# Reshaping a minibinder against a DinB family protein

The binder covers a patch of a DinB family protein from a Gammaproteobacteria bacterium. The patch has a cluster of histidines, a greasy strip of helix beside them and a polar loop along one edge.

Target sequence: MSDRADSGGRTGRLIDGCIDCVDRCGELLNGMPGEVFASRGDGNSSIGAHVRHIVDRYQCVLNGLAVGCIDYDDRKRGTSVETDVRVAAGALAETRGRFENLDLDACGAEISVRELVHYNGEPTVAASTLDRELMGLITHSIHHLAIIAMIARSASFSVPPNLGKAPSTIAAE

Starting binder, 82 residues: SGSPEDLAEEQRQLLAIASFPFFLEEYPGDPERIAEREAEVRELLDELGLERIRERFREEFGDENGEDLYRDLLAALEELSS

Predicted starting complex, target first:
Amino acid sequence: MSDRADSGGRTGRLIDGCIDCVDRCGELLNGMPGEVFASRGDGNSSIGAHVRHIVDRYQCVLNGLAVGCIDYDDRKRGTSVETDVRVAAGALAETRGRFENLDLDACGAEISVRELVHYNGEPTVAASTLDRELMGLITHSIHHLAIIAMIARSASFSVPPNLGKAPSTIAAE
Amino acid sequence: SGSPEDLAEEQRQLLAIASFPFFLEEYPGDPERIAEREAEVRELLDELGLERIRERFREEFGDENGEDLYRDLLAALEELSS
């Protein structure tokens, strides 16, 4: 039988994809000068800001799995993730560990998602699945990693050539 | 395409455009700052053209991610126009 049809195996592969994004991000931060990490260019965003976006969304997913509802607007506040490269690396390592140790048998496949979809301040709750949210987490992270790669290159900091590209793009190239 | 300076300027422009949807997520309560940033981005869009930007997104980020980022850009611009 096709190994891609096993839903338990599919969720595990999605978890591995989420961990890979965190690992690629953490590897980039290793050895990164703090001024490169926190510097804001003409685009008004730093590598640190993008790493915080990744960490926040990962943590929203992890926190929501415990209660069956992911709240993407429930962001941790007051952290130095955006400005302190060592704090960011620690957050990525903690996030990686939580994903690695996730008990999938304890997670429901069906979950609800809460997210603000209009700027009028009225959040929406919708039905989703764990697999769909994990796929979205990977895509969201790859988008931020692509921007991070551009910022790092403009600061002459070395990046892997495929950082921020989808696996399908890498295979086709 | 030509000189190193031209390539660096193009990358700066592309970064500014690609970052715009994330800028809106960070500063939703500051209409003056949003308007200033939007004007800068729209000036770049007029200079480069949407089809050129879509092509550059696909080249820089890959077909799938480039299209997703392009869609995010268009959604952000549409929201501000309403």
């Amino acid at each position: 039988m096709s190994d891609r049809a096993d839903s338990g195996g599919r969720t595990g592969r999605l978890i591995d994809g989420c961990i890979d994004c965190v690992d690629r991000c953490g590897e980039l931060l290793n050895g990164m000068p703090g001024e490169v990490f926190a510097s804001r260019g003409d685009g008004n965003s730093s590598i640190g800001a993008h790493v915080r976006h990744i960490v926040d969304r990962y943590q929203c997913v992890l926190n929501g799995l415990a209660v069956g509802c992911i709240d993407y607007d429930d962001r941790k506040r007051g952290t130095s993730v955006e400005t302190d490269v060592r704090v960011a690396a620690g957050a990525l390592a903690e996030t990686r560990g939580r994903f690695e140790n996730l008990d999938l048998d304890a997670c429901g496949a069906e979950i609800s998602v809460r997210e603000l979809v209009h700027y009028n301040g009225e959040p929406t709750v919708a039905a989703s699945t764990l697999d769909r949210e994990l796929m979205g987490l990977i895509t969201h992270s790859i988008h931020h990693l692509a921007i991070i790669a551009m910022i790092a290159r403009s600061a002459s900091f070395s990046v892997p050539p495929n950082l921020g590209k989808a696996p399908s793009t890498i295979a086709a190239e | 395409s030509g000189s190193p300076e031209d390539l660096a300027e193009e990358q700066r422009q592309l970064l500014a455009i690609a970052s715009f949807p994330f800028f809106l997520e960070e500063y939703p309560g500051d209409p003056e700052r949003i308007a200033e940033r939007e004007a800068e981005v729209r000036e770049l869009l007029d200079e480069l053209g949407l089809e050129r930007i879509r092509e550059r997104f696909r080249e820089e980020f890959g077909d799938e991610n480039g299209e997703d980022l392009y869609r995010d850009l268009l959604a952000a611009l549409e929201e501000l126009s309403s």

Nothing here is measured in a lab: every structure and outcome is a computed prediction. Each step applies mutations to the incumbent, the best design so far.

## The histidine cluster and its rim

Step 1 combines F22->Y and E26->A in helix 1 with D68->Q in helix 4. Predicted binding afterwards is weaker. In the incumbent, F22 rests against the target's H50, H143, H144 and I147. E26 pairs with target R52 and hydrogen-bonds to H53, while D68 leans on target H143. The variant has no reliable placement. An added hydroxyl in a close-packed spot or the lost salt bridge could be responsible.

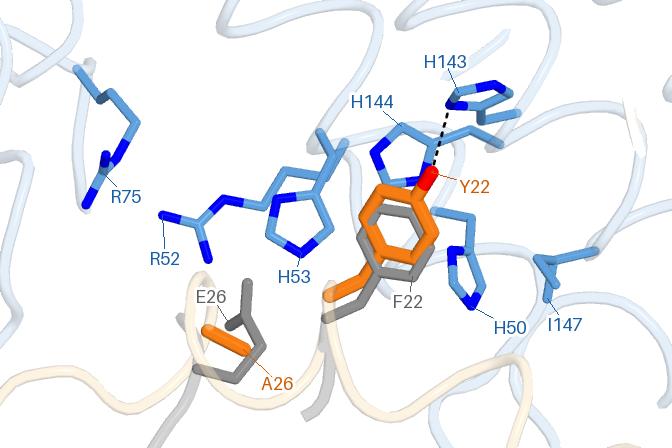
F22->Y and E26->A near target H50, R52, H53 and H143, with old side chains gray, new ones orange and target residues blue. Here and below, any dashes link polar atoms that lie close in one sampled model; the discussion ignores those that don't recur across predictions.

Step 2 makes L14->Q and E25->K in helix 1 and E79->N in helix 4. The change seems to hurt predicted binding. Originally L14 lies against target M150, E25 hydrogen-bonds to target H53 and E79 grazes target Y119. With the mutations, the pose is uncertain. A polar group by the methionine and a reversed charge by the histidine are both plausible culprits.

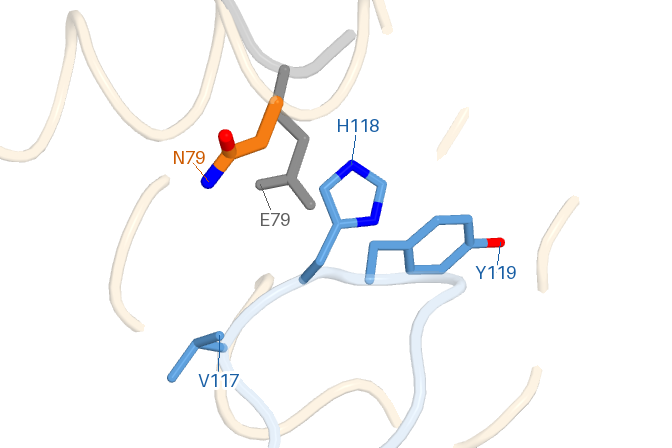
E79->N beside target V117, H118 and Y119.

Step 3 pairs F22->E with E60->M in helix 3. The modelled outcome is a greatly destabilized complex. F22 sits among the target's histidines and E60 against target M150, but neither replacement can be placed with confidence. Trading a broad aromatic ring for a charge is the likelier cost, though the two are not tested apart.

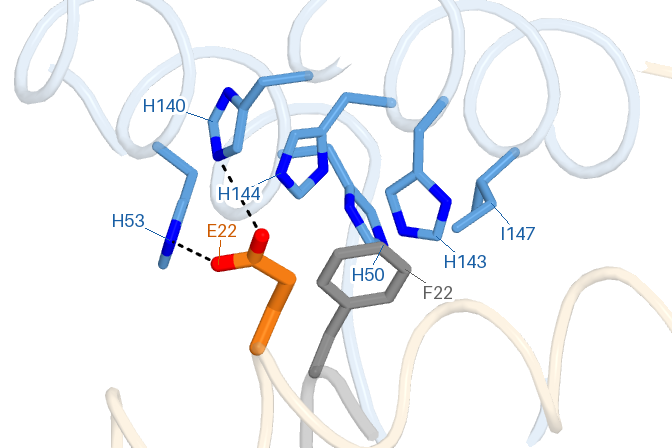
F22->E among target H50, H53, H143, H144 and I147.

## The greasy strip

Step 4 sets L15->Y, in helix 1, against the incumbent, and its predicted binding is far inferior. Leucine nestles against the target's M150 and I151, whereas the tyrosine variant finds no convincing pose. This lone mutation suggests a spot that suits a branched aliphatic group and cannot accommodate a long ring with a polar tip.

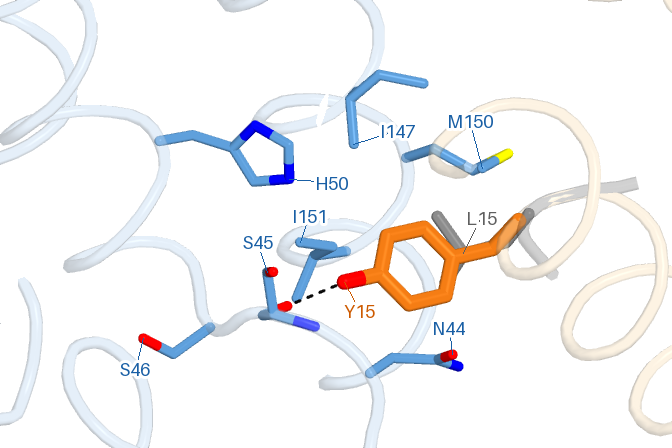
L15->Y near target N44, I147, M150 and I151.

Step 5 tries L14->M next door. With it, the incumbent is expected to be roughly matched as a binder. Leucine's packing on target M150 fades to a light touch with methionine, so a close fit here appears dispensable. The starting design remains the incumbent.

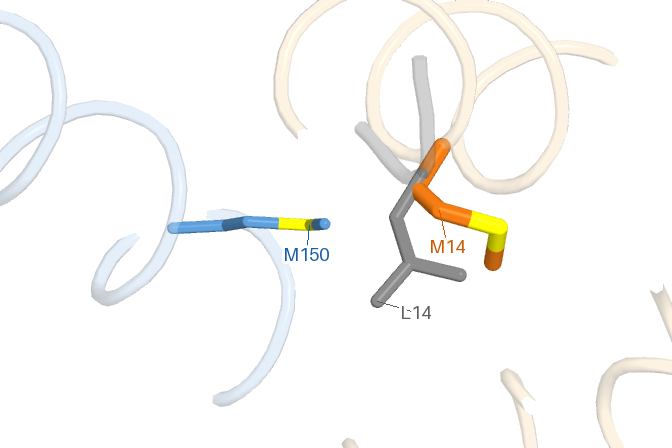
L14->M beside target M150.

## The polar loop and its neighbours

Step 6 makes S19->D in helix 1. Predicted binding afterwards is much stronger. Serine only brushes target I147. Aspartate lies against target N44 and S45 and hydrogen-bonds to the S45 backbone, the S45 side chain and H50. The binder's F22 also gains contacts with target S45, A49 and H53. A carboxylate can accept several hydrogen bonds at once, which probably lets it tie the loop and the histidine cluster to the binder. This variant becomes the incumbent.

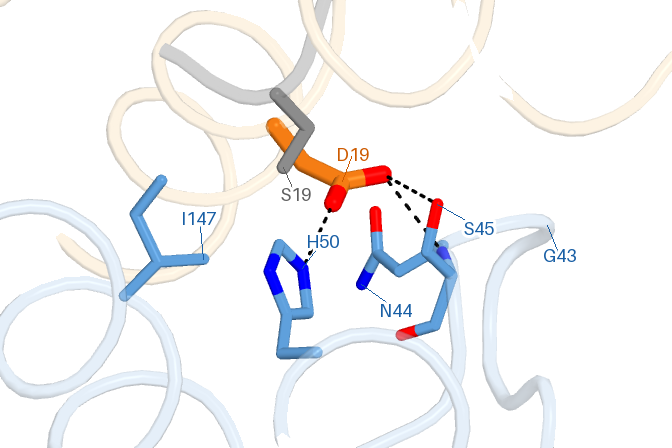
S19->D with target G43, N44, S45, H50 and I147.

Step 7 brings together Y27->K in a binder loop, R37->L in helix 2 and F61->D in helix 3. In the prediction, the change seems to hurt badly. Y27 packs against target R40, whereas lysine only skims target L116 and Y119. R37 hydrogen-bonds to the target's D42 backbone and N44, which a leucine side chain cannot do, and L37 keeps no lasting contact. At position 61, aspartate holds on to target A146 but loses M150. The binder's L15 also leaves target N44. Polar and greasy contacts go together, so the blame cannot be divided.

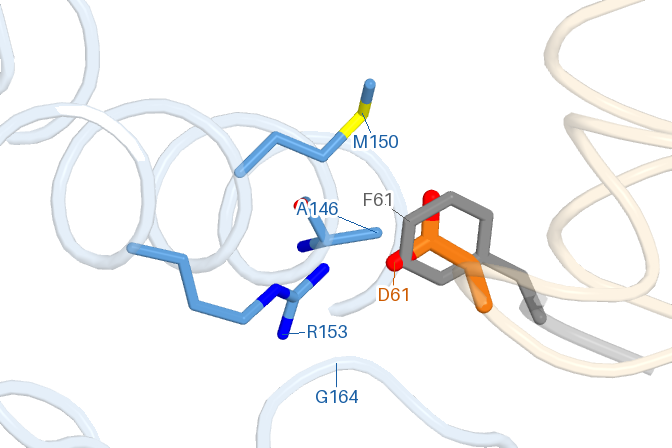
F61->D near target A146, M150, R153 and G164.

Step 8 makes A18->Y, D19->Y and F23->L, all in helix 1. The computed result is a severely destabilized complex. A18 and F23 touch the target only lightly, at I147 and the loop respectively, while D19 holds target S45 and H50. The variant has no dependable pose. Losing the aspartate's hydrogen bonds is a natural explanation, and two new rings may add crowding.

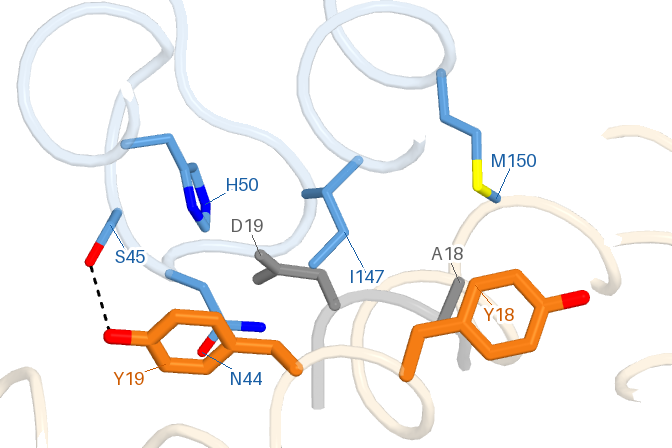
D19->Y and A18->Y near target N44, S45, H50, I147 and M150.

Step 9 compares Y27->F with the incumbent, and predicted binding is about indistinguishable. Tyrosine rests on target R40, and phenylalanine just grazes it. Neither the hydroxyl nor that closer contact seems to matter much in this design, and Y27 stays.

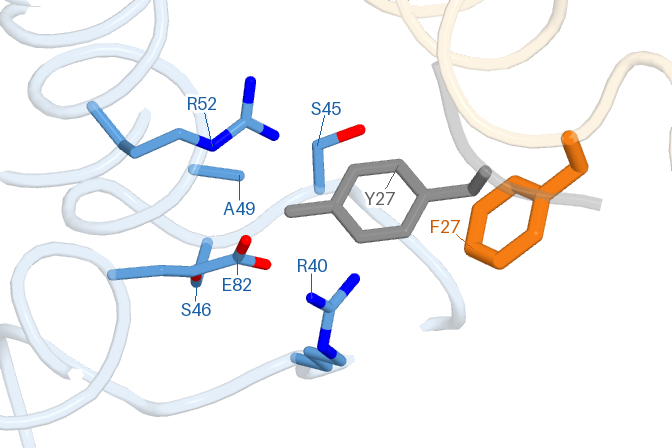
Y27->F near target R40, A49, R52 and E82.

## Across the helical face and its edges

Step 10 joins A18->V in helix 1 with N65->L in helix 4. With both, the incumbent is predicted to be outperformed. Valine turns alanine's glancing contact with target I147 into proper packing. Leucine gives up asparagine's hydrogen bond to the target's G164 backbone and settles against H143. The binder's E64 also recovers the hydrogen bond to target S168 that it makes in the starting design. Extra nonpolar contact plausibly outweighs the lost bond, though neither mutation can be credited alone. Both carry forward.

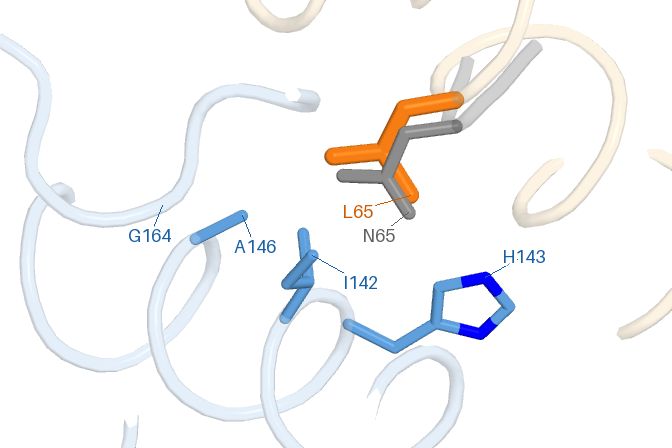
N65->L near target I142, H143, A146 and G164.

Step 11 makes L14->F, F22->K and E60->K. Expected binding afterwards is far weaker. In the incumbent, L14 meets target M150, E60 lightly touches target M150 and R153, and F22 spans target S45, A49, H50, H53 and H144. The variant's placement is unresolved. Lysine cannot reproduce the flat face of F22, and K60 may be repelled by target R153. Tyrosine, glutamate and lysine at position 22 have now each appeared in a losing variant, always alongside other mutations.

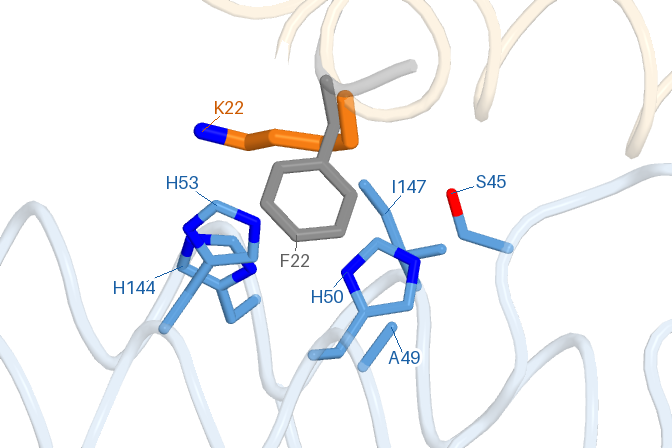
F22->K among target S45, A49, H50, H53, H144 and I147.

Step 12 pairs Q11->R in helix 1 with D72->Y in helix 4. The change seems to hurt computed binding. Arginine swaps glutamine's packing on target M150 for a hydrogen bond to S154, and tyrosine loses aspartate's faint contact with target H143. Elsewhere, the binder's L65 gains target I142, while F22 gains target I147 but leaves S45, A49 and H53. That shift of the ring may cost more than the new contacts return.

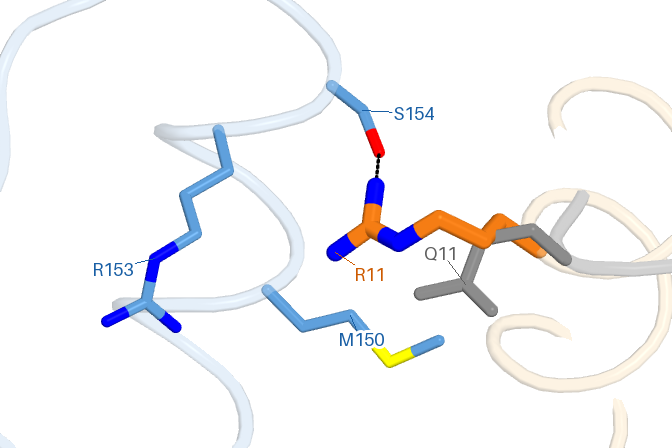
Q11->R near target M150, R153 and S154.

Step 13 combines R12->Y and A16->L in helix 1 with E64->T in helix 4. The predicted outcome is a strongly destabilized complex. Tyrosine still lies against target D42 but lacks arginine's complementary charge. Leucine, like alanine, only skims target N44. The shorter threonine drops the hydrogen bond to target S168. In addition, the binder's D19 loses its packing on target S45, and R37 trades a bond to target N44 for one to the G43 backbone. The grip may be loosening at both edges.

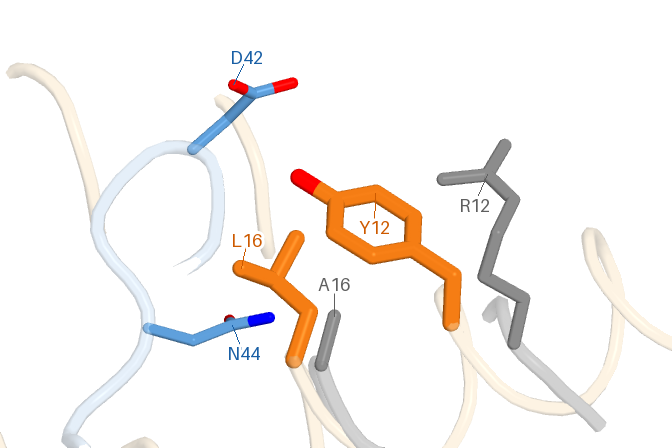
R12->Y and A16->L beside target D42 and N44.

Step 14 sets Q11->N against the incumbent, and its modelled binding is much the same. The shorter amide only brushes target M150, where glutamine packs against it. This hints that losing that contact does not by itself explain step 12. Q11 is kept.

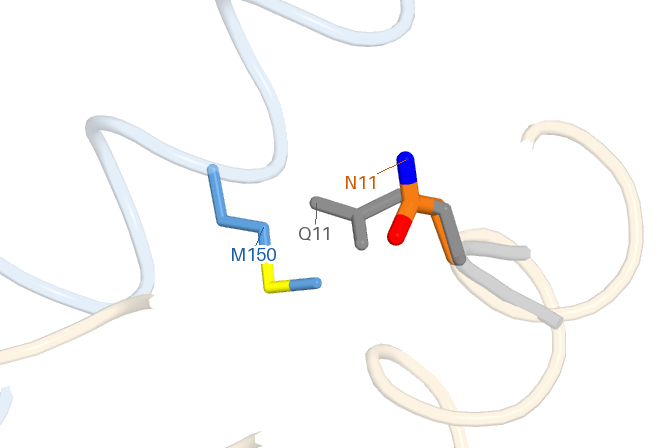
Q11->N beside target M150.

Step 15 makes A16->I in helix 1 with L69->M and L73->V in helix 4. With these, the incumbent is expected to be surpassed. Alanine grazes target N44, whereas isoleucine packs against D42. Methionine keeps leucine's contact with target H143 and extends to I147, as its longer, flexible chain allows. Position 73 has no persistent target contact before or after. The binder's R37 adds a hydrogen bond to the target's G43 backbone. Fuller packing is a reasonable explanation, although the contributions are not separated. All three mutations are kept.

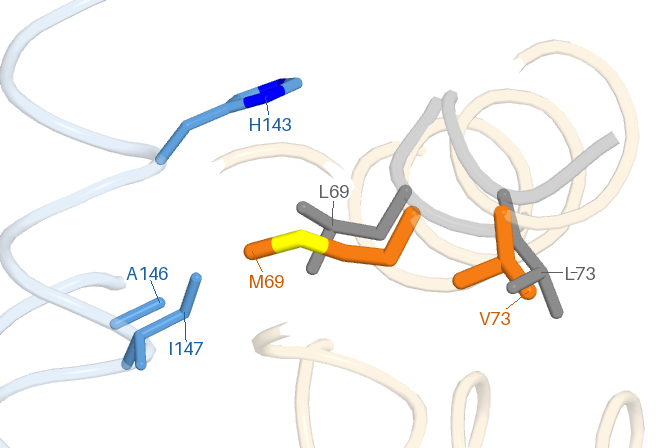
L69->M and L73->V near target H143, A146 and I147.

## The whole interface

The best design is the step 15 variant, carrying A16->I, A18->V, S19->D, N65->L, L69->M and L73->V. It is predicted to bind far better than the starting design, with a confidently modelled interface.

Final binder: SGSPEDLAEEQRQLLIIVDFPFFLEEYPGDPERIAEREAEVRELLDELGLERIRERFREEFGDELGEDMYRDVLAALEELSS

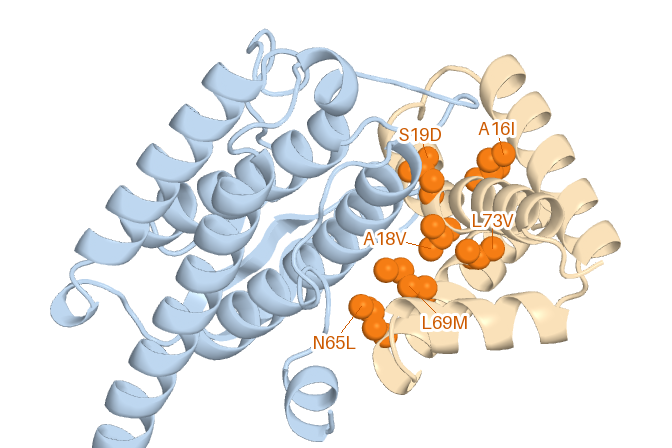
The final complex, with the target pale blue, the binder pale orange and side chains that differ from the start as orange spheres.

The predictions favor aspartate at binder position 19, accepting hydrogen bonds from target S45 and H50, and leucine at 15, against target M150 and I151. These two preferences rest on single mutations. Evidence from combined mutations points to phenylalanine at 22 in the histidine cluster, and to nonpolar side chains at 18, 61, 65 and 69 along the target's H143 to M150 stretch.

Around that core, the favored design lays I16 against target D42 and keeps its polar partners: R12 with target D42, E26 with target R52, R37 with the target loop and E64 with target S168. Binder positions 11, 14 and 27 tolerate the conservative swaps tried. The predictions argue against tyrosine at 15 and, less directly, against giving up the aspartate at 19, putting charge at 22 or 61, or stripping out several polar contacts at once.